The target was coenzyme PQQ synthesis protein D (PqqD) from Sphingobacteriaceae: MVNLQSILKRNDANFLASELGNETVIMDINTGDYLGLNEVSTDIWKMLQQPLAANDVVDNLLALYNVSRGECEKQTLAFLNQMLEQHMISISV

The starting binder was a nanobody, numbered here sequentially along the chain: EVQLVESGGGLVQAGGSLRLSCVASGIFAFFLSSAWYRQPPGNERDWVATIRLSRTDYADSVKGRFTVSRDNAKNTLYLQMNSLEPEDTATYYCWDRTNDIWGQGTLVTVSS

The two are predicted to dock like this:
């Protein structure tokens, strides 16, 4: 499970991102499954180009969006845990 | 706060079609792994369809008739229901796994 101290790493070996029109699309190259990202999820994906702590993702989002820290932490962790479950990211040791 | 709102339900004759929508609202609205459930009158809530990334899965009773899809640019989950039968009469709910939240439901009534 992802917590605020978890350092997150994109699974770039198995997931490729592409810009299709105004949308970022991520594809699992092994299954062909894909996911279109919205604005906030695109921001998160781009932040993770380098390994980054979940708390740093939250700090960056708070600089971009007018939202309370509590809500941002809760929803960012929920989103990151879903990405982890889908193998789009991993937790670095 | 993320909220889900279903729409598109109504009364339709057997053999007809309906398209349900579920709109997620909030700054962090996003569908990644989501599902449709339905609750027939007087019964428990039953699983209908799941979407995870681009993979879809369906309950046997709806395969070939229902299609789940998603448009994250609009933060919307869809359920296309074709060849409706009276047994499809139910309140339909969308569920977002990420936030473990449910919409309020939209009633579908299929008359014979």
């Amino acid at each position: 499970m992802v917590n605020l101290q978890s350092i997150l790493k994109r699974n770039d070996a198995n997931f490729l991102a592409s810009e299709l029109g105004n949308e970022t699309v991520i594809m699992d190259i092994n299954t062909g499954d894909y996911l279109g990202l919205n604005e906030v999820s695109t921001d998160i994906w781009k932040m993770l180009q380098q390994p980054l702590a979940a708390n740093d993702v939250v700090d960056n989002l708070l600089a971009l969006y007018n939202v309370s820290r509590g809500e941002c932490e809760k929803q960012t962790l929920a989103f990151l845990n879903q990405m982890l479950e889908q193998h789009m990211i991993s937790i670095s040791v | 706060e993320v909220q889900l709102v279903e729409s598109g339900g109504g009364l339709v004759q057997a053999g007809g079609s309906l398209r349900l929508s579920c709109v997620a609202s909030g700054i962090f609205a996003f569908f990644l792994s989501s599902a449709w459930y339905r609750q027939p009158p007087g019964n428990e809530r039953d699983w209908v369809a799941t979407i995870r990334l681009s993979r879809t899965d369906y309950a046997d009773s709806v395969k070939g008739r229902f299609t789940v899809s998603r448009d994250n640019a609009k933060n919307t989950l869809y359920l296309q229901m074709n060849s409706l039968e009276p047994e499809d009469t139910a309140t339909y709910y969308c569920w977002d796994r990420t936030n473990d939240i449910w919409g309020q439901g939209t009633l579908v009534t299929v008359s014979s």

Nothing was assayed, and all structures and effects on binding were predictions of a model.

The first trial made the binder replacements Phe28Gly/Asn99Phe. In CDR1, Phe28 had rested against the target's Val40, Val67, Cys72 and Gln75, while Asn99 in CDR3 only grazed its Gln75 and Ala78. The variant was predicted to bind far less tightly than the starting design, which remained the baseline. No reliable complex emerged. Removing the ring probably emptied a largely nonpolar site, although the added bulk at position 99 may also have contributed.

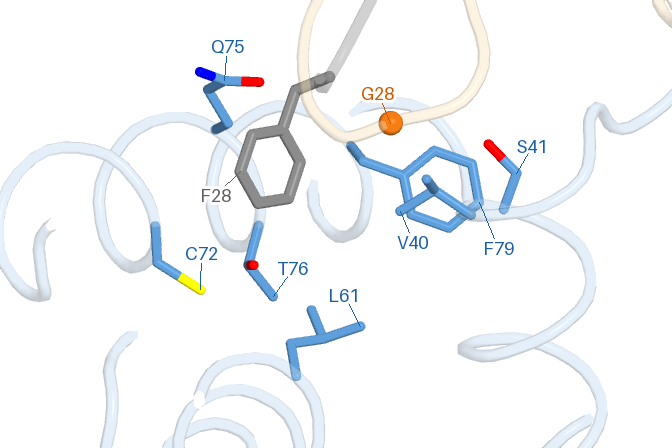
Phe28Gly near target Val40, Cys72 and Gln75, with the old side chain gray, the new one orange and target residues blue. Each close-up shows one of several predicted models, with close polar atoms joined by dashes; the text follows the consensus of the predictions, so the two can differ.

Phe30Leu/Ser54Asp followed. Phe30 had lain against the target's Leu35, Leu37, Asn38, Ser41 and Phe79, and Ser54 in CDR2 had hydrogen-bonded to Asp33 and the Tyr34 backbone on a target strand. Our calculations indicated that the pair strongly disfavored complex formation. The binder could not be placed with confidence. Repulsion between the new aspartate and target Asp33 was plausible, as was poorer packing by the smaller leucine.

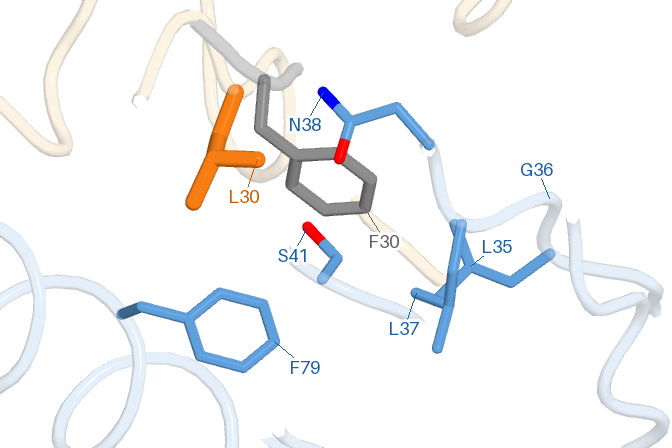
Phe30Leu near target Leu35, Leu37 and Phe79.

Ala29Gln/Leu32Ile/Asp96Asn was built next. Ala29 had made a backbone hydrogen bond to target Asn38, Leu32 had touched target Leu35, Gln82 and Gln86, and Asp96 in CDR3 had no persistent partner. This variant was the stronger binder in the model and became the baseline. In a shifted pose, Gln29 hydrogen-bonded to the target's Ser41 and the backbone of Gly36 and Asn38, and lay against Leu37 and Phe79. Ile32 met target Leu35, Phe79 and Gln82, Asn96 hydrogen-bonded to Gln82, and the binder's Phe30 left Leu35 and Leu37. Glutamine's reach and amide group seemed suited to the exposed target backbone, but no single replacement could be credited.

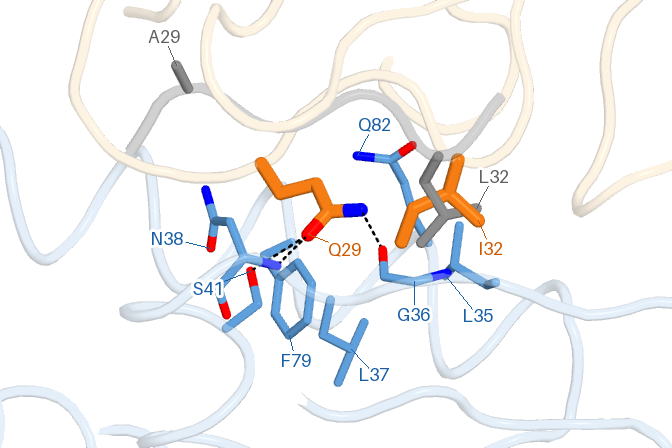
Leu32Ile and Ala29Gln near target Leu35, Asn38, Ser41 and Phe79.

The fourth trial introduced Leu53Val/Ser54Lys/Thr98Pro. Leu53 had contacted the target's Asp33, Leu35 and Met88, Ser54 had paired with its Tyr34 backbone, and Thr98 had lain along its helical Asn81, Gln82 and Glu85, hydrogen-bonding to the last. The mutant was expected to bind much less avidly than the baseline. Its placement was unresolved. Valine's shorter reach, lysine's bulk and proline's lack of a hydrogen-bond donor were all possible causes.

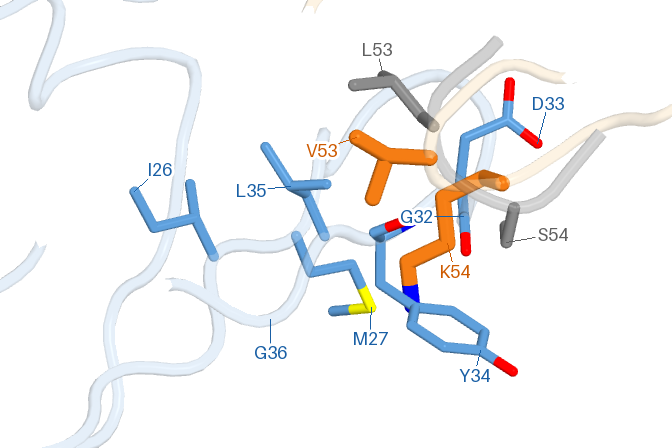
Leu53Val and Ser54Lys, laid onto the earlier pose, near target Asp33, Tyr34 and Leu35.

Gly26Arg/Phe28His/Thr98Ile altered CDR1 and CDR3. Gly26 had only brushed target Glu71 and Gln75, and Thr98 had hydrogen-bonded to target Glu85. Phe28 by now sat among the target's helical Val40, Ile44, Leu61, Cys72, Gln75 and Thr76. Predicted binding was far weaker than for the baseline, with no dependable structure. A polar imidazole probably suited this hydrophobic pocket poorly, though the glycine and the threonine hydroxyl were lost at the same time.

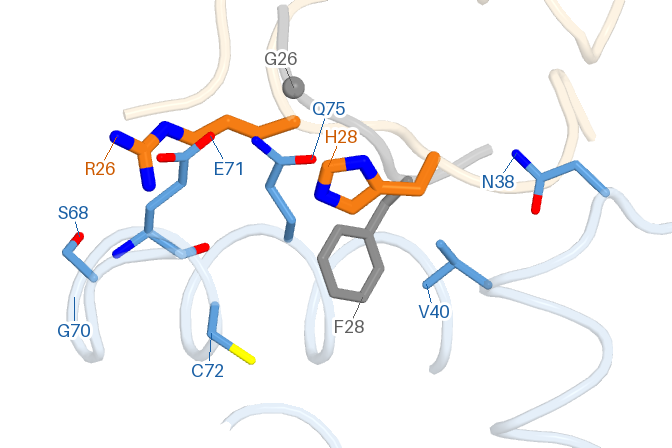
Phe28His and Gly26Arg, laid onto the earlier pose, near target Val40, Glu71 and Gln75.

Gly26Gln then changed that lightly contacting glycine alone. By our calculations it strongly disfavored association. The glutamine merely skimmed target Gln75, but the pose moved: the binder's Ile27 lost target Asn38 and Val40, and Phe28 lost Thr76, despite new packing by Phe28 and Phe30. Glycine may have permitted a backbone conformation that positioned the rest of CDR1.

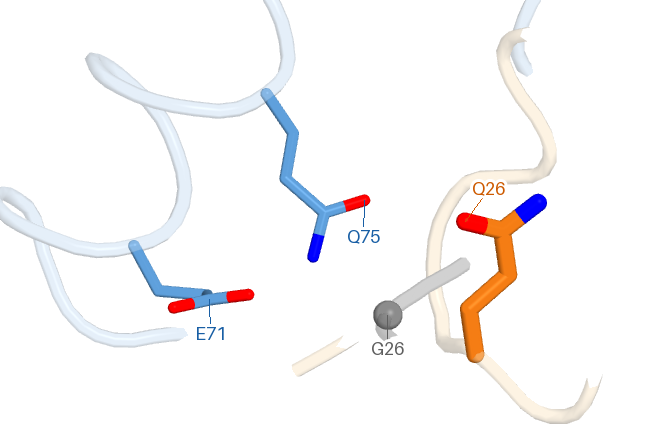
Gly26Gln near target Glu71 and Gln75.

Ser54Thr added a methyl group to the serine that paired with the backbone of target Tyr34. The resulting nanobody was computed to be a much weaker binder than the baseline. Thr54 still touched Tyr34 and hydrogen-bonded to target Asp33, but the bonds to the Tyr34 backbone disappeared. Branching so close to the main chain probably prevented a snug approach to the strand.

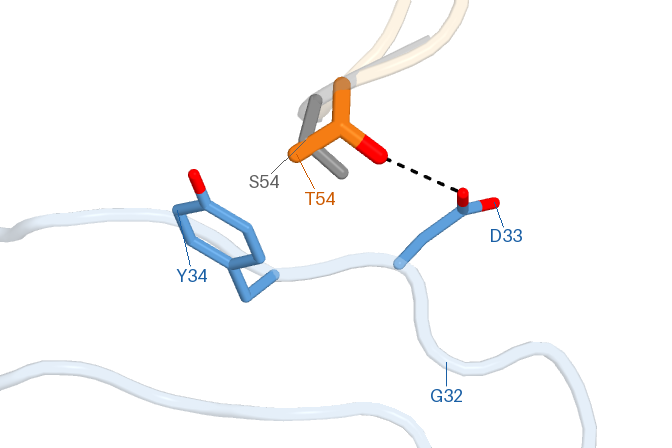
Ser54Thr near target Gly32, Asp33 and Tyr34.

In the eighth trial, Gly26Glu/Ile32Val changed the same CDR1 glycine and the isoleucine seated against target Leu35, Phe79 and Gln82. The mutant was expected to bind far less avidly than the baseline. No trustworthy arrangement was found. Losing the glycine might have sufficed, so the cost of shortening Ile32 remained unknown.

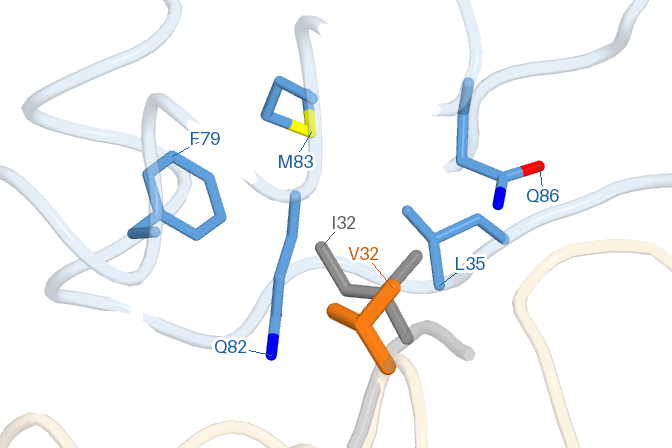
Ile32Val near target Leu35, Phe79 and Gln82.

Ile27Lys/Ile32Val/Ser54Gly repeated that shortening and removed the serine hydroxyl beside target Tyr34. It also changed Ile27, which had touched target Val40, Tyr65 and Val67 and made a backbone hydrogen bond to Asn38. The variant was predicted to bind much less tightly than the baseline, and its orientation was uncertain. Each replacement could have weakened an existing contact, with lysine bringing charge to a nonpolar patch.

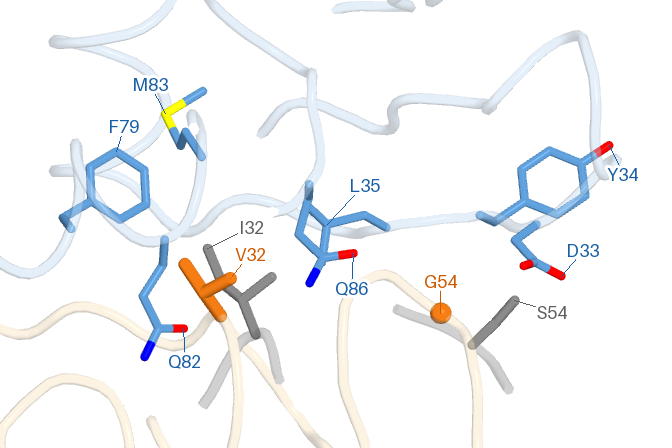
Ile32Val and Ser54Gly near target Tyr34, Leu35 and Phe79.

Phe31Leu/Ser54Asn/Arg97Leu involved all three CDRs. Phe31 had scarcely reached target Gln82, Ser54 had bonded to the target strand, and Arg97 had formed a salt bridge with target Glu85. Our calculations indicated that the combination strongly disfavored the complex, and they yielded no credible geometry. Asparagine may have disturbed the strand pairing, and leucine could not form the salt bridge, but these effects were not separated.

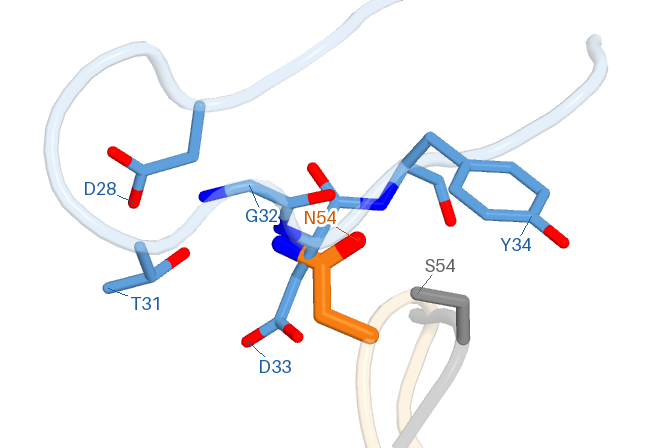
Ser54Asn, laid onto the earlier pose, near target Asp33 and Tyr34.

Phe31Trp/Leu53Tyr enlarged both the phenylalanine on the fringe of target Gln82 and the leucine against target Asp33, Leu35 and Met88. Relative to the baseline, this was a far weaker binder in the model, without a well-defined position on the target. Tyrosine may have crowded the strand, or tryptophan may have distorted CDR1.

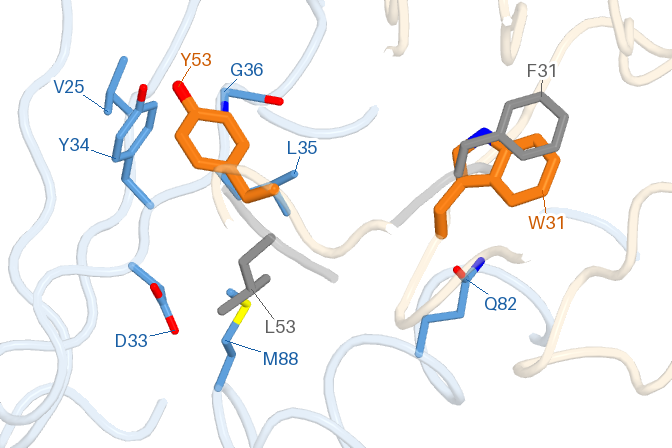
Leu53Tyr and Phe31Trp, laid onto the earlier pose, near target Asp33, Leu35, Gln82 and Met88.

The twelfth trial, Ser33Asn, changed a CDR1 serine that made only glancing contact with target Gln82 and Gln86. The mutant was expected to bind more avidly than the baseline, and it was carried forward. Asn33 hydrogen-bonded to target Glu85, while the binder's Arg97 lost its salt bridge to that residue. The longer side chain apparently reached a partner that serine could not, and this seemed to outweigh the lost ion pair.

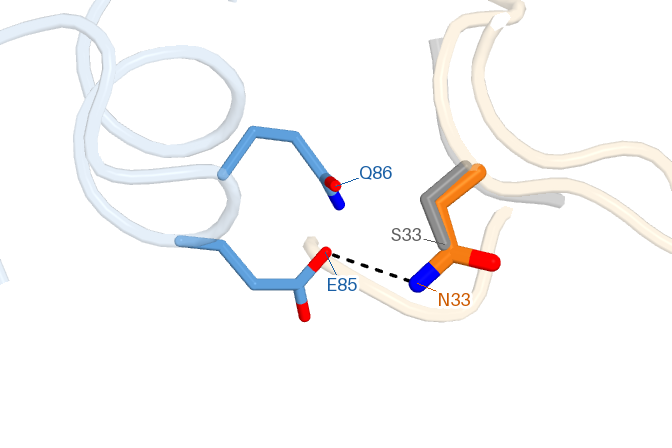
Ser33Asn near target Glu85 and Gln86.

Phe30Leu/Asp100Asn came next. Since the third trial's change of pose, Phe30 had been left with a backbone hydrogen bond to target Gln82, and Asp100 in CDR3 had no lasting target contact. The variant was predicted to bind more tightly and became the baseline. Leu30 settled against target Ala78 and the binder's Asn99 gained a hydrogen bond to target Asn81, although Gln29 lost its packing against Ser41. Asn100 remained without a partner, so any benefit from it was presumably indirect. The contrast with the second trial could have reflected either the new pose or the absence of Ser54Asp.

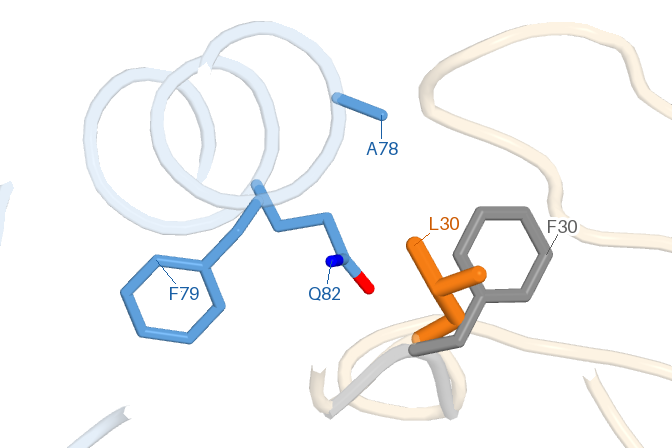
Phe30Leu near target Ala78, Phe79 and Gln82.

Phe28Asn exchanged the ring lodged among target Val40, Ile44, Leu61, Gln75 and Thr76 for a small amide. Our calculations indicated that it strongly disfavored complex formation. Asn28 hydrogen-bonded to target Ser41 and touched Val40 and Phe79, but did not reach Ile44 or Leu61. The neighboring Ile27 also lost target Asn38, Val40 and Tyr65. The new polar contact apparently could not compensate for the vacated hydrophobic pocket.

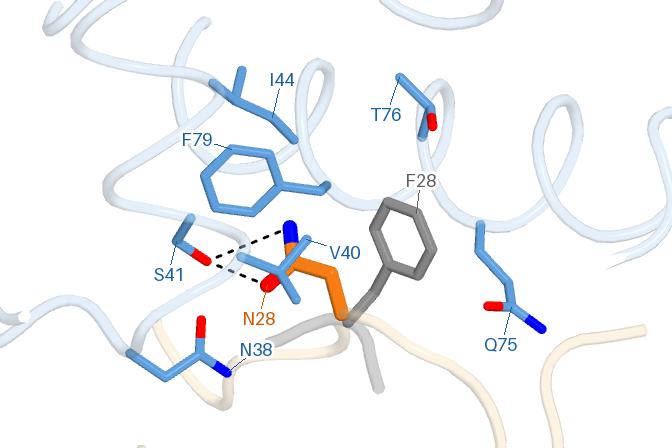
Phe28Asn near target Val40, Ser41, Ile44 and Phe79.

Phe28Gly/Asn96Asp removed the same ring and restored the original aspartate where Asn96 had hydrogen-bonded to target Gln82. This variant was computed to be much the weaker binder. Both new residues made only marginal contact, and the binder's Gln29 lost its bond to target Gly36. Leu30 moved against target Leu37 and Phe79, evidently to little benefit. The result again suggested a need for hydrophobic bulk at position 28, though the reversion may have added to the loss.

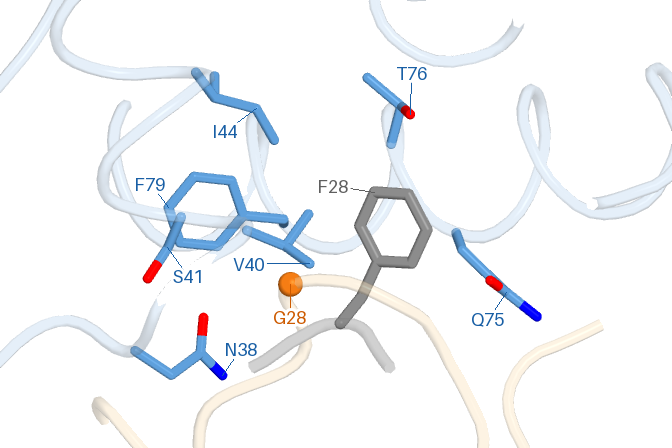
Phe28Gly near target Val40, Ile44 and Phe79.

The sixteenth trial was Leu30Asn/Ile32Leu/Leu53Phe. Leu30 had covered target Ala78, Ile32 had met target Leu35, Phe79 and Gln82, and Leu53 had adjoined target Asp33, Leu35 and Gln86. The mutant was expected to bind far less avidly than the baseline, and no convincing complex was obtained. Added polarity at position 30, or altered shapes on either side of target Leu35, could have been responsible.

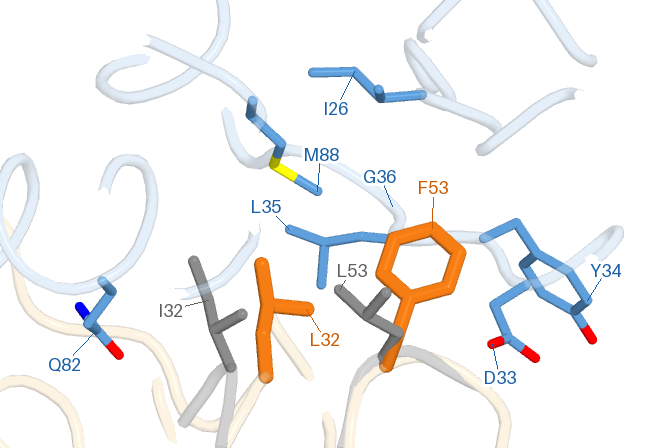
Ile32Leu and Leu53Phe, laid onto the earlier pose, near target Asp33, Leu35 and Gln82.

Gly26Thr/Ser54Thr placed branched residues at the glycine near target Gln75 and the serine paired with target Tyr34. Predicted binding fell far below that of the baseline, and the binding mode could not be established. This agreed with the earlier single replacements, which had suggested that both positions needed very small residues.

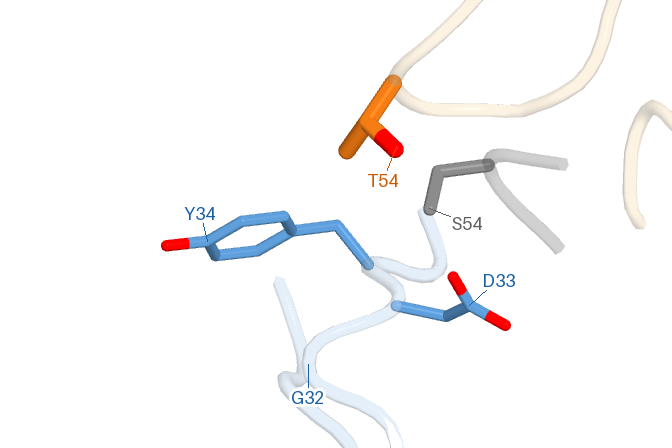
Ser54Thr near target Gly32, Asp33 and Tyr34.

Gln29Glu/Arg55Lys/Asn99Tyr changed three polar contacts. Gln29 had hydrogen-bonded to target Gly36, Asn38, Ser41 and Gln82, Arg55 in CDR2 had formed a salt bridge with target Asp33, and Asn99 had bonded to target Ala78 and Asn81. Our calculations indicated that the set strongly disfavored association. Glu29 bonded only to Gln82, Lys55 hardly reached Asp33, and Tyr99 merely leaned on Ala78. Glutamate's inability to donate hydrogen bonds to backbone carbonyls was a likely factor, although all three positions lost interactions.

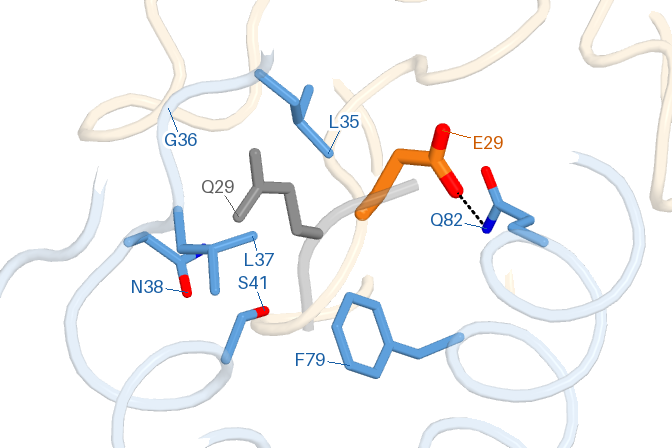
Gln29Glu near target Gly36, Asn38, Ser41 and Gln82.

The best design overall came from the thirteenth trial and carried Ala29Gln/Phe30Leu/Leu32Ile/Ser33Asn/Asp96Asn/Asp100Asn. It was predicted to bind far better than the starting nanobody, through a confidently modelled interface. Its sequence was: EVQLVESGGGLVQAGGSLRLSCVASGIFQLFINSAWYRQPPGNERDWVATIRLSRTDYADSVKGRFTVSRDNAKNTLYLQMNSLEPEDTATYYCWNRTNNIWGQGTLVTVSS

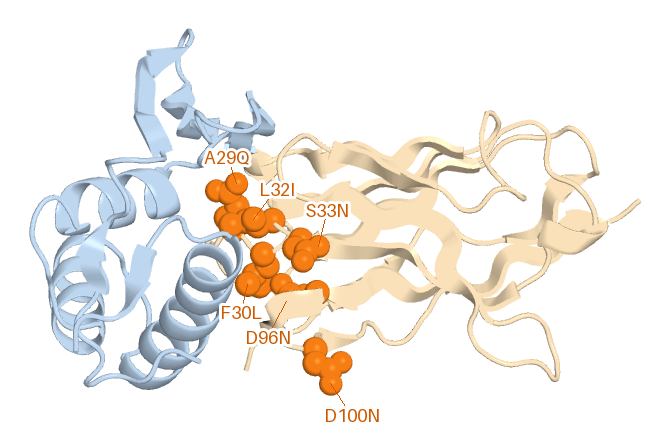
The whole final complex, with the target pale blue, the binder pale orange and side chains that differ from the start as orange spheres.

The predictions favored a binder with a large hydrophobic ring at position 28, filling the target pocket at Val40, Ile44 and Leu61, and with glycine at 26 and serine at 54, the latter paired with the target's Tyr34 backbone. Asparagine at 33 was favored for reaching target Glu85. Less directly, the combined replacements supported glutamine at 29 against the target's Gly36 to Ser41 segment, aliphatic residues at 27, 30, 32 and 53, and asparagines at 96 and 99 facing target Gln82 and Asn81. The predictions argued against small or polar residues at 28, a side chain at 26, and even an extra methyl group at 54. More tentatively, they disfavored aromatic residues at 53 and a negative charge at 29.